# Side-chain substitutions in a minibinder against a phage major tail protein

An exposed β-strand poses a particular chemical problem: its backbone offers hydrogen bonds to almost any extended chain, so a selective partner must also fit the side chains around it. The site studied here, on a TP901-1 family phage major tail protein from Selenomonadaceae, consists largely of strands and loops.

Target sequence: MANQLHIYYGNISKEGTDGTEASAGTGLSPISVTLDAAKEESKVIMCAVRCDEGYHIEGETTLKLVGANAAKWKLAPDGDFGSPADADMNGAWGDSITLEHVGSLNAAFWVKAMSSKDEKPSNDTSVSLQAEGLVAADEGA

Starting binder: QPLYQYNYGYNGGDDDKYNRVPLDQEFEYDDEDIEELVEEFREKAKEAREEFAEKGEKGSIEELQEELEELNEELEEEAEEIEEKKKKKKQ

Predicted complex (target, then binder):
Amino acid sequence: MANQLHIYYGNISKEGTDGTEASAGTGLSPISVTLDAAKEESKVIMCAVRCDEGYHIEGETTLKLVGANAAKWKLAPDGDFGSPADADMNGAWGDSITLEHVGSLNAAFWVKAMSSKDEKPSNDTSVSLQAEGLVAADEGA
Amino acid sequence: QPLYQYNYGYNGGDDDKYNRVPLDQEFEYDDEDIEELVEEFREKAKEAREEFAEKGEKGSIEELQEELEELNEELEEEAEEIEEKKKKKKQ
């Protein structure tokens, strides 16, 4: 049975079916955030989690950051934020979040990338975003 | 209808049941030599991931992670050499 739960980034519409599917398994399409190395910059982006059409998650979906340098990132559930700035200011930022009612439409959440001053050249591959949930087929599927 | 928890990670040990998506911070650097070096190593990392993907179930995520770590160490060493040479020229 193929994995039915996927993470999306880029131009996300809440409750939509858009966005770029982030790679699982291969890592060929990471969630990537561009920051200015000379600044103590952080950026907030909207992502989504959803199942393939015909499937949903029973109970909660858990999203969590894993890896040695996971502290450079934070997650927040969507609080009906209208912009990344709104989410940055008002989000419930943490290392792990739970979402309810994840089906086949985008369930939005927010990702913050944080950098230190004077970031040195590095290709750190130690951090991942993990999605967990009990996948069920929709009734009659 | 049966309930399933499906979360395929990278091919590897029994713990790879979860959907894990790499998170990448890409930095813009003022130094053109550093920017070019970082891009070179990003391409090498991409090639390593593509080779891992081609192996499918036979691929070892531990071997991929070791290769990526070695690439990162090489990048850091070369970047330090570039910065050291530029400090000597400023003296």

The 91-residue binder ran its second strand between target strands, with its two helices against nearby loops. All structures and binding changes were computed, and none was measured in the lab. Each mutant was made from the best design so far and compared with it. Residues belong to the binder unless assigned to the target.

## 1. Ala45 to Ile

Ala45, in the first helix, only grazed target Asn123. The Ile variant was predicted to be a better binder than the starting design, and it became the best design so far.

Ile45 packed against target Asn123 and Thr125, and Gln25 gained a backbone hydrogen bond to target Asp124. The larger, branched side chain probably filled space that a methyl group had left open.

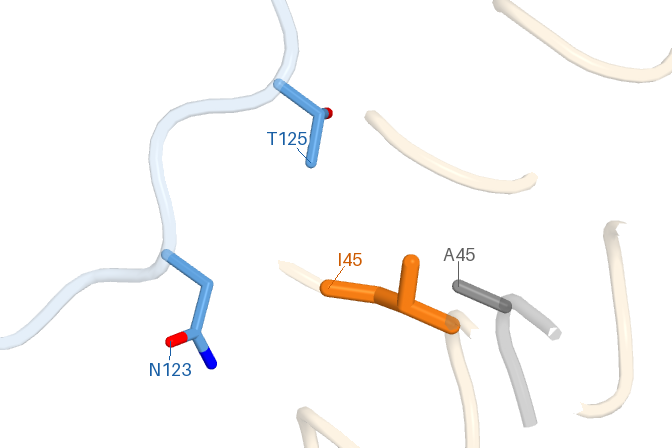
Ala45 to Ile beside target Asn123 and Thr125, with the old side chain gray, the new one orange and target residues blue. Throughout, dashed lines are the polar contacts of just the one model drawn; the description keeps to bonds found in a majority of the models.

## 2. Gly9 to Ile, Phe27 to Ser, Ile45 to Asn

Gly9, in a loop, had no lasting target contact. Phe27, on the second strand, lay against target Leu35, Ala37 and Glu119, and Ile45 against target Asn123 and Thr125. The predicted verdict was impaired binding, and the mutant was dropped.

The pose shifted. Ser27 hydrogen-bonded to target Ser122 but lost the ring's packing, while Asn45 and Ile9 made only glancing contacts. Lost nonpolar bulk at 27 and 45 is a plausible cause, though neither substitution was isolated.

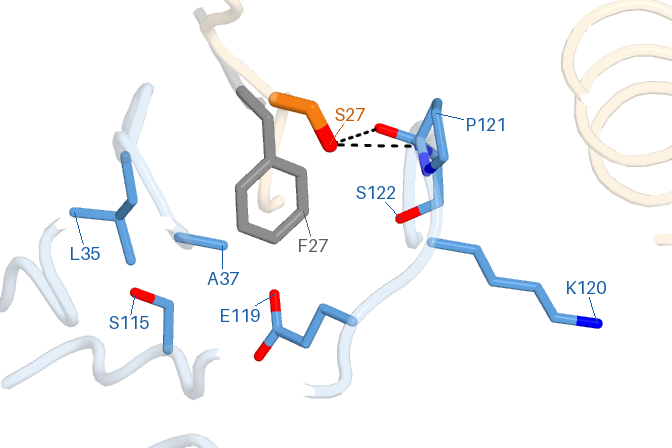
Phe27 to Ser, with target Leu35, Ala37, Glu119 and Ser122.

## 3. Gln5 to His, Phe41 to Met, Leu68 to Val

Loop residue Gln5 had no consistent contact. On the helices, Phe41 brushed target Asn123 and Leu68 brushed target Thr125. With these substitutions, predicted binding went down, and they were not kept.

Val68 packed on target Thr125, and Asn72 gained a hydrogen bond to it. His5 and Met41 changed little, so the contacts did not explain the decline.

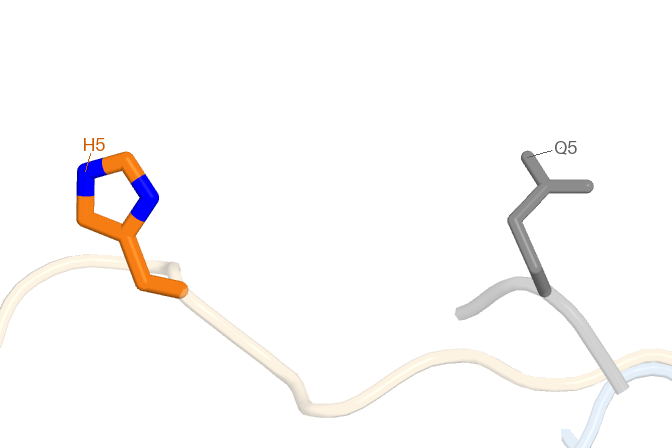
Gln5 to His, with the old binder overlaid on the new pose and no target residue near enough to draw.

## 4. Tyr8 to Val

Tyr8 sat in a loop without a stable target contact. The Val variant was predicted to bind about as well as the best design so far, which stayed in place.

Val8 made no stable contact either, suggesting that the interface had little use for this ring.

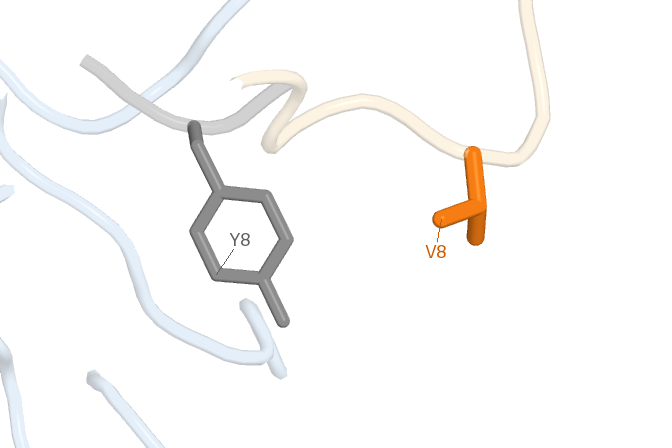
Tyr8 to Val, with the old binder overlaid on the new pose and no target residue within drawing range.

## 5. Leu23 to Gln

Leu23, midway along the second strand, nestled among target Ile31, Trp73, Val127, Ser128 and Leu129 and paired its backbone with Val127. The computed verdict was severely impaired binding, and Leu23 stayed.

The mutant could not be placed reliably on the target. Gln is close to Leu in size, but its amide needs hydrogen-bond partners that this mostly hydrocarbon pocket probably could not supply.

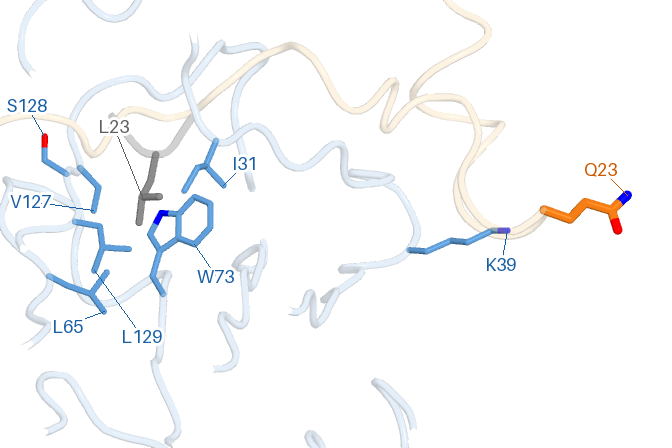
Leu23 to Gln, overlaid on the earlier design's pose among target Ile31, Trp73, Val127 and Leu129.

## 6. Asn11 to Ala

Asn11, another loop residue, had no regular contact with the target. With Ala there, predicted binding stayed roughly level, and the substitution was not adopted.

Ala11 touched target Leu5 and made a backbone hydrogen bond to target Gly133. Hydrogen bonds from Gln25, Glu26 and Arg42 were lost, so gains and losses may have cancelled.

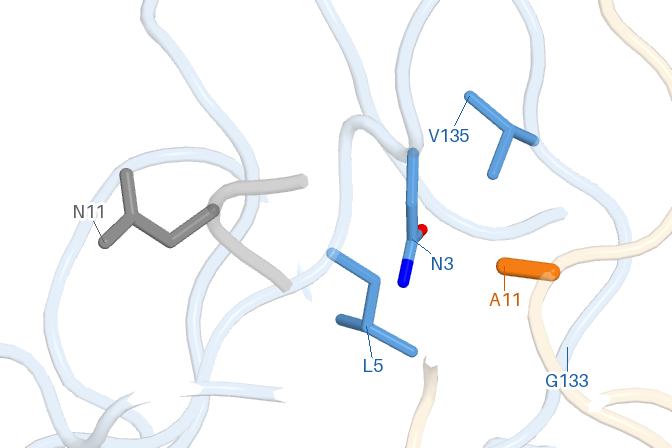
Asn11 to Ala near target Leu5 and Gly133, with the old binder overlaid on the new pose.

## 7. Gln25 to Ile, Glu26 to His

On the second strand, Gln25 lay against target Lys72 and Trp73 and hydrogen-bonded to the backbone of target Lys72 and Met114. Glu26 hydrogen-bonded to target Thr34. The double variant was predicted to be the better binder and became the best design so far.

Ile25 traded the side-chain hydrogen bonds for added packing on target Leu35 and Ala113. His26 kept the backbone pairing with target Val33 and Leu35 and hydrogen-bonded to target Asn123. A strand-favoring hydrophobic residue seems well suited to position 25, but either substitution could have supplied the gain.

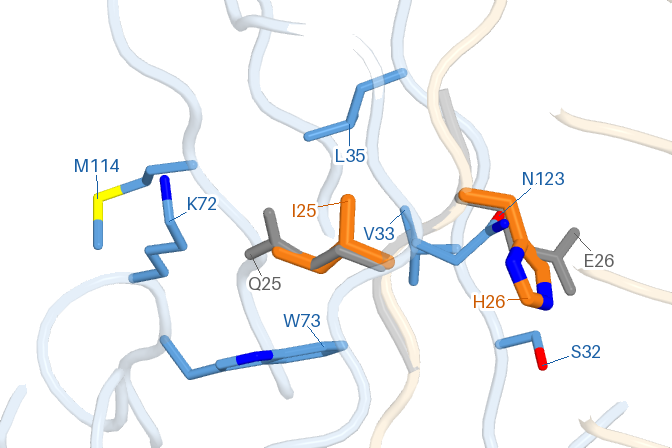
Gln25 to Ile and Glu26 to His, with target Val33, Leu35, Lys72, Trp73 and Asn123.

## 8. Asp24 to Asn, His26 to Pro

Asp24 rested on target Pro30 and Ser32 and paired its backbone with target Ile31 and Val33. His26 continued the pairing to target Val33 and Leu35 and bonded to target Asn123. The predicted verdict was a weaker binder, which was set aside.

Asn24 preserved the contacts of Asp. Pro26 touched target Thr34 but lost the bonds to Val33 and Asn123. Proline has no backbone NH to donate, making it the likelier cause.

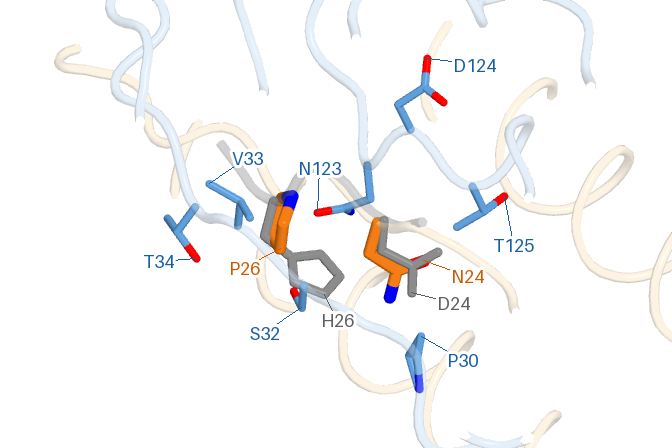
Asp24 to Asn and His26 to Pro, with target Pro30, Ser32, Val33, Thr34 and Asn123.

## 9. Pro22 to Ile, Asp24 to Lys

Pro22, also on the second strand, lay against target Gly27, and Asp24 against target Pro30 and Ser32. With both replaced, predicted binding fell sharply, and neither substitution was kept.

Both positions retained their backbone pairing. Ile22 touched target Pro30 and Thr125 instead of Gly27, Lys24 lost Pro30, and Glu28 came close to the like-charged target Asp36. These modest changes did not readily account for so large a drop.

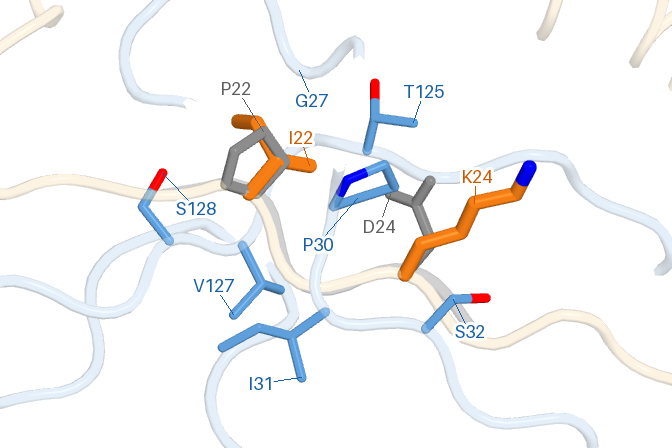
Pro22 to Ile and Asp24 to Lys, with target Gly27, Pro30, Ser32 and Thr125.

## 10. Arg20 to Val, Leu23 to Tyr

Arg20, early in the second strand, lay across target Val66, Ser128 and Gln130 and hydrogen-bonded to Gln130. Leu23 occupied the pocket by target Trp73. This variant was predicted to bind far worse than the best design so far and was discarded.

No dependable pose emerged. Tyr may have been too large and polar for the pocket, although Val20 could also have contributed.

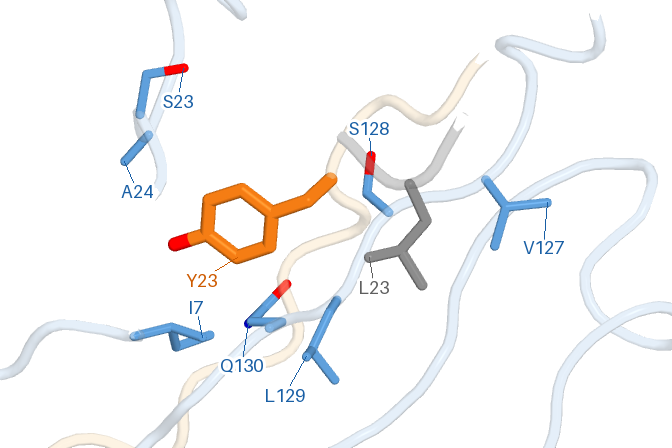
Leu23 to Tyr, overlaid on the earlier design's pose near target Ile7, Val127, Leu129 and Gln130.

## 11. Asn7 to Leu, Leu64 to Ile

Loop residue Asn7 skimmed target Met1 and Gly133, and Leu64, in the second helix, skimmed target Thr26. The computed verdict was roughly equivalent binding, so the best design so far was retained.

Leu7 just reached target Gly133, and Ile64 just reached target Gly25. Both probably buried too little surface to matter.

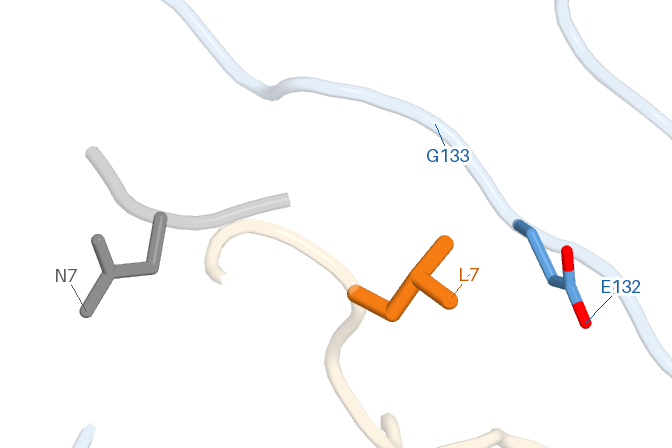
Asn7 to Leu beside target Glu132 and Gly133, with the old binder overlaid on the new pose.

## 12. Tyr4 to Pro, His26 to Ile, Glu28 to Asn

Tyr4, on the first strand, lightly touched target Val135 and Ala136. His26 bonded to target Asn123, while Glu28 rested on target Thr34 and paired with the backbone of target Leu35 and Ala37. Predicted binding decreased, and the mutant was not carried forward.

The pose moved, and Pro4 had no persistent contact. Ile26 packed on target Thr34 but could not bond to Asn123, and Asn28 kept only the Leu35 pairing. Both replacements for His26 had now lost the Asn123 bond, which may have mattered, though each came with other substitutions.

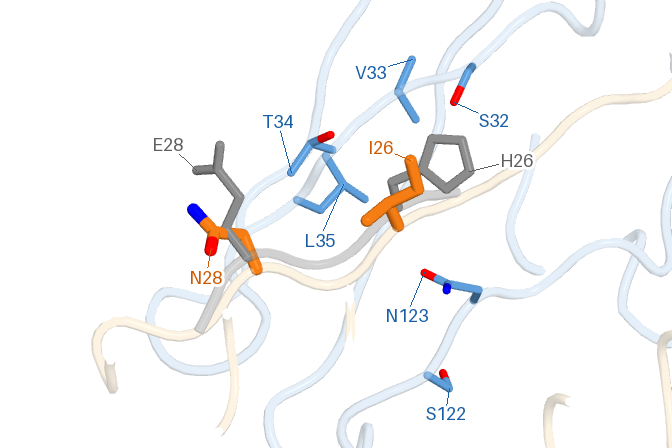
His26 to Ile and Glu28 to Asn, with target Val33, Thr34, Leu35 and Asn123.

## 13. Arg20 to Lys, Leu23 to Trp, Asp24 to Ala

Arg20 reached target Val66, Ser128 and Gln130, Leu23 sat in its pocket, and Asp24 lay on target Pro30 and Ser32. The triple variant was predicted to be a much poorer binder and was rejected.

Its position on the target was uncertain, as with every replacement of Leu23. Trp plausibly overfilled the pocket, but its effect could not be separated from those of Lys20 and Ala24.

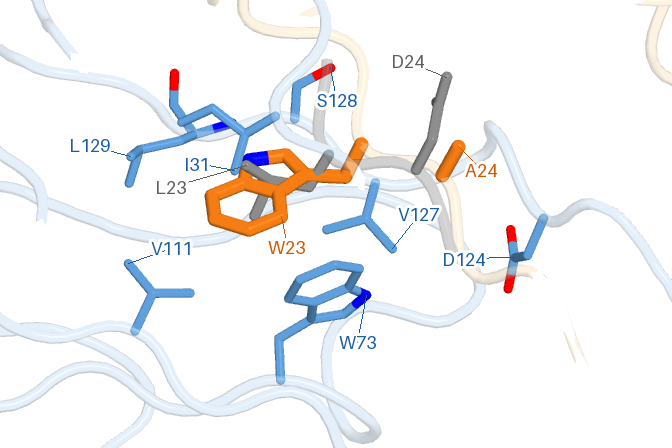
Leu23 to Trp and Asp24 to Ala, overlaid on the earlier design's pose near target Ile31, Trp73, Val127 and Leu129.

## 14. Val21 to Thr, Glu28 to Met

Val21, on the second strand, contacted target Ile7, Ala22, Ala24 and Ile31, and Glu28 contacted target Thr34. The predicted verdict was comparable binding, and the pair was not adopted.

Thr21 kept target Ala22 and Ile31 and the backbone bond to target Leu129, probably because it shares the branched shape of Val. Met28 reproduced the contacts of Glu, suggesting that the charge was dispensable.

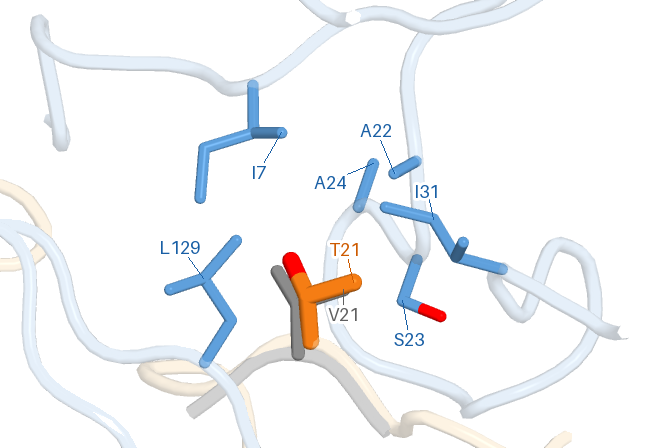
Val21 to Thr among target Ile7, Ala22, Ala24, Ile31 and Leu129.

## 15. Arg20 to Asn, Tyr29 to Ala, Arg42 to Ala

Arg20 lay on target Val66, Ser128 and Gln130. Tyr29, in the loop after the strand, touched target Ala37, Lys120 and Pro121 and hydrogen-bonded to the backbone of target Lys120 and Ser122. Arg42, in the first helix, bonded to target Asn123. With all three replaced, predicted binding went up, giving a new best design so far.

Asn20 still packed on target Ser128 and Gln130, while both alanines made only faint contact. Ile25 gained target Val33, His26 a hydrogen bond to target Ser32, and Phe27 target Lys72. Trimming bulky side chains may have let the strand settle, but the contacts gave no clear explanation and no substitution was isolated.

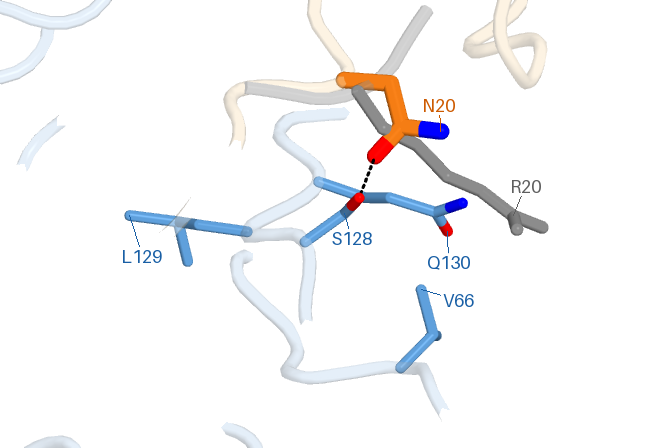
Arg20 to Asn, with target Val66, Ser128, Leu129 and Gln130.

## 16. Leu75 to Ile

Leu75, in the second helix, packed on target Ser122 and Asn123. The Ile variant was predicted to bind worse than the best design so far, so Leu75 remained.

Ile75 lost steady contact with the target, and His26 and Asn72 lost interactions with target Asn123. Ile branches nearer the backbone than Leu and probably could not reach the loop in the same way.

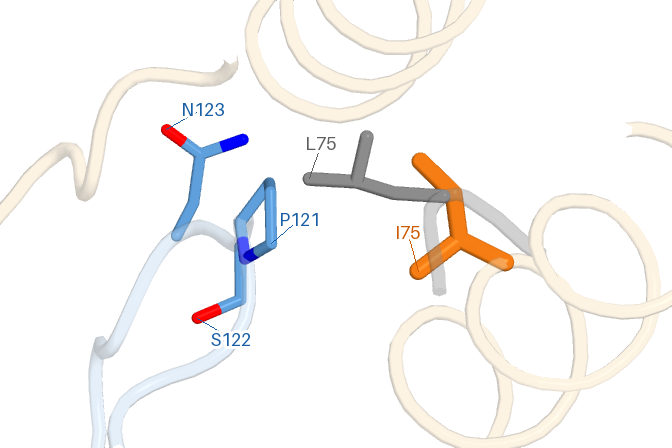
Leu75 to Ile beside target Pro121, Ser122 and Asn123.

## 17. Phe41 to Met, Ala42 to Ser

These neighbors in the first helix each made marginal contact with target Asn123. The computed verdict was impaired binding, and the pair was dropped.

Their own contacts hardly changed, but His26 and Asn72 no longer packed on target Asn123. Both mutants carrying Met41 fared worse, hinting at an indirect structural role for Phe41, although it was never changed alone.

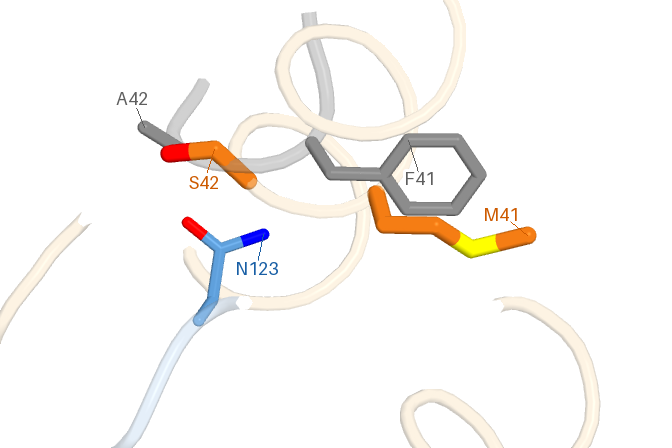
Phe41 to Met and Ala42 to Ser beside target Asn123.

## What the predictions favor for this target

The best design overall was mutant 15, which differed from the start at Asn20, Ile25, His26, Ala29, Ala42 and Ile45. It had a confidently modelled interface and far better predicted binding than the starting design.

Final binder: QPLYQYNYGYNGGDDDKYNNVPLDIHFEADDEDIEELVEEFAEKIKEAREEFAEKGEKGSIEELQEELEELNEELEEEAEEIEEKKKKKKQ

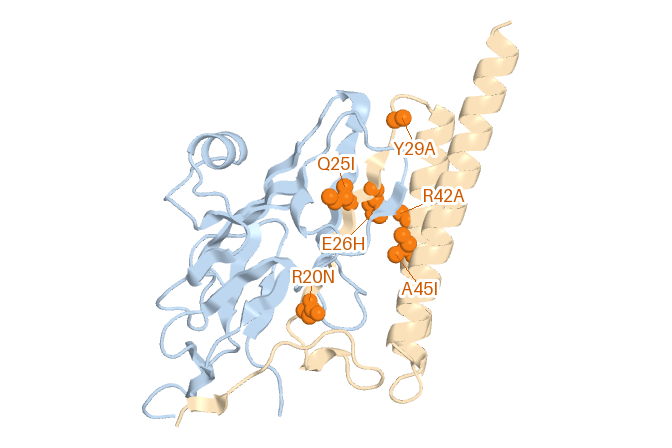
The final complex, with the target pale blue, the binder pale orange and side chains that differ from the start as orange spheres.

The predictions favored a continuous strand from binder positions 21 to 28, paired with the target's backbone along Ile31 to Leu35 and at Val127 and Leu129. On its inward face they favored a small branched residue at 21, Leu at 23 in the pocket by target Trp73, and nonpolar bulk at 25 and 27 against target Leu35. His26, able to hydrogen-bond to target Ser32 and Asn123, fitted between them. Only Leu23 among these was tested alone.

On the helices, the models favored Ile45 and Leu75 against the target loop from Ser122 to Thr125, and they needed no long side chains at 20, 29 or 42. They argued against polar or aromatic residues at 23, proline at 26, Ile at 75, and the combination of Ile22 with Lys24. Phe41 appeared safer left alone, while substitutions at loop positions 7, 8 and 11 made little predicted difference.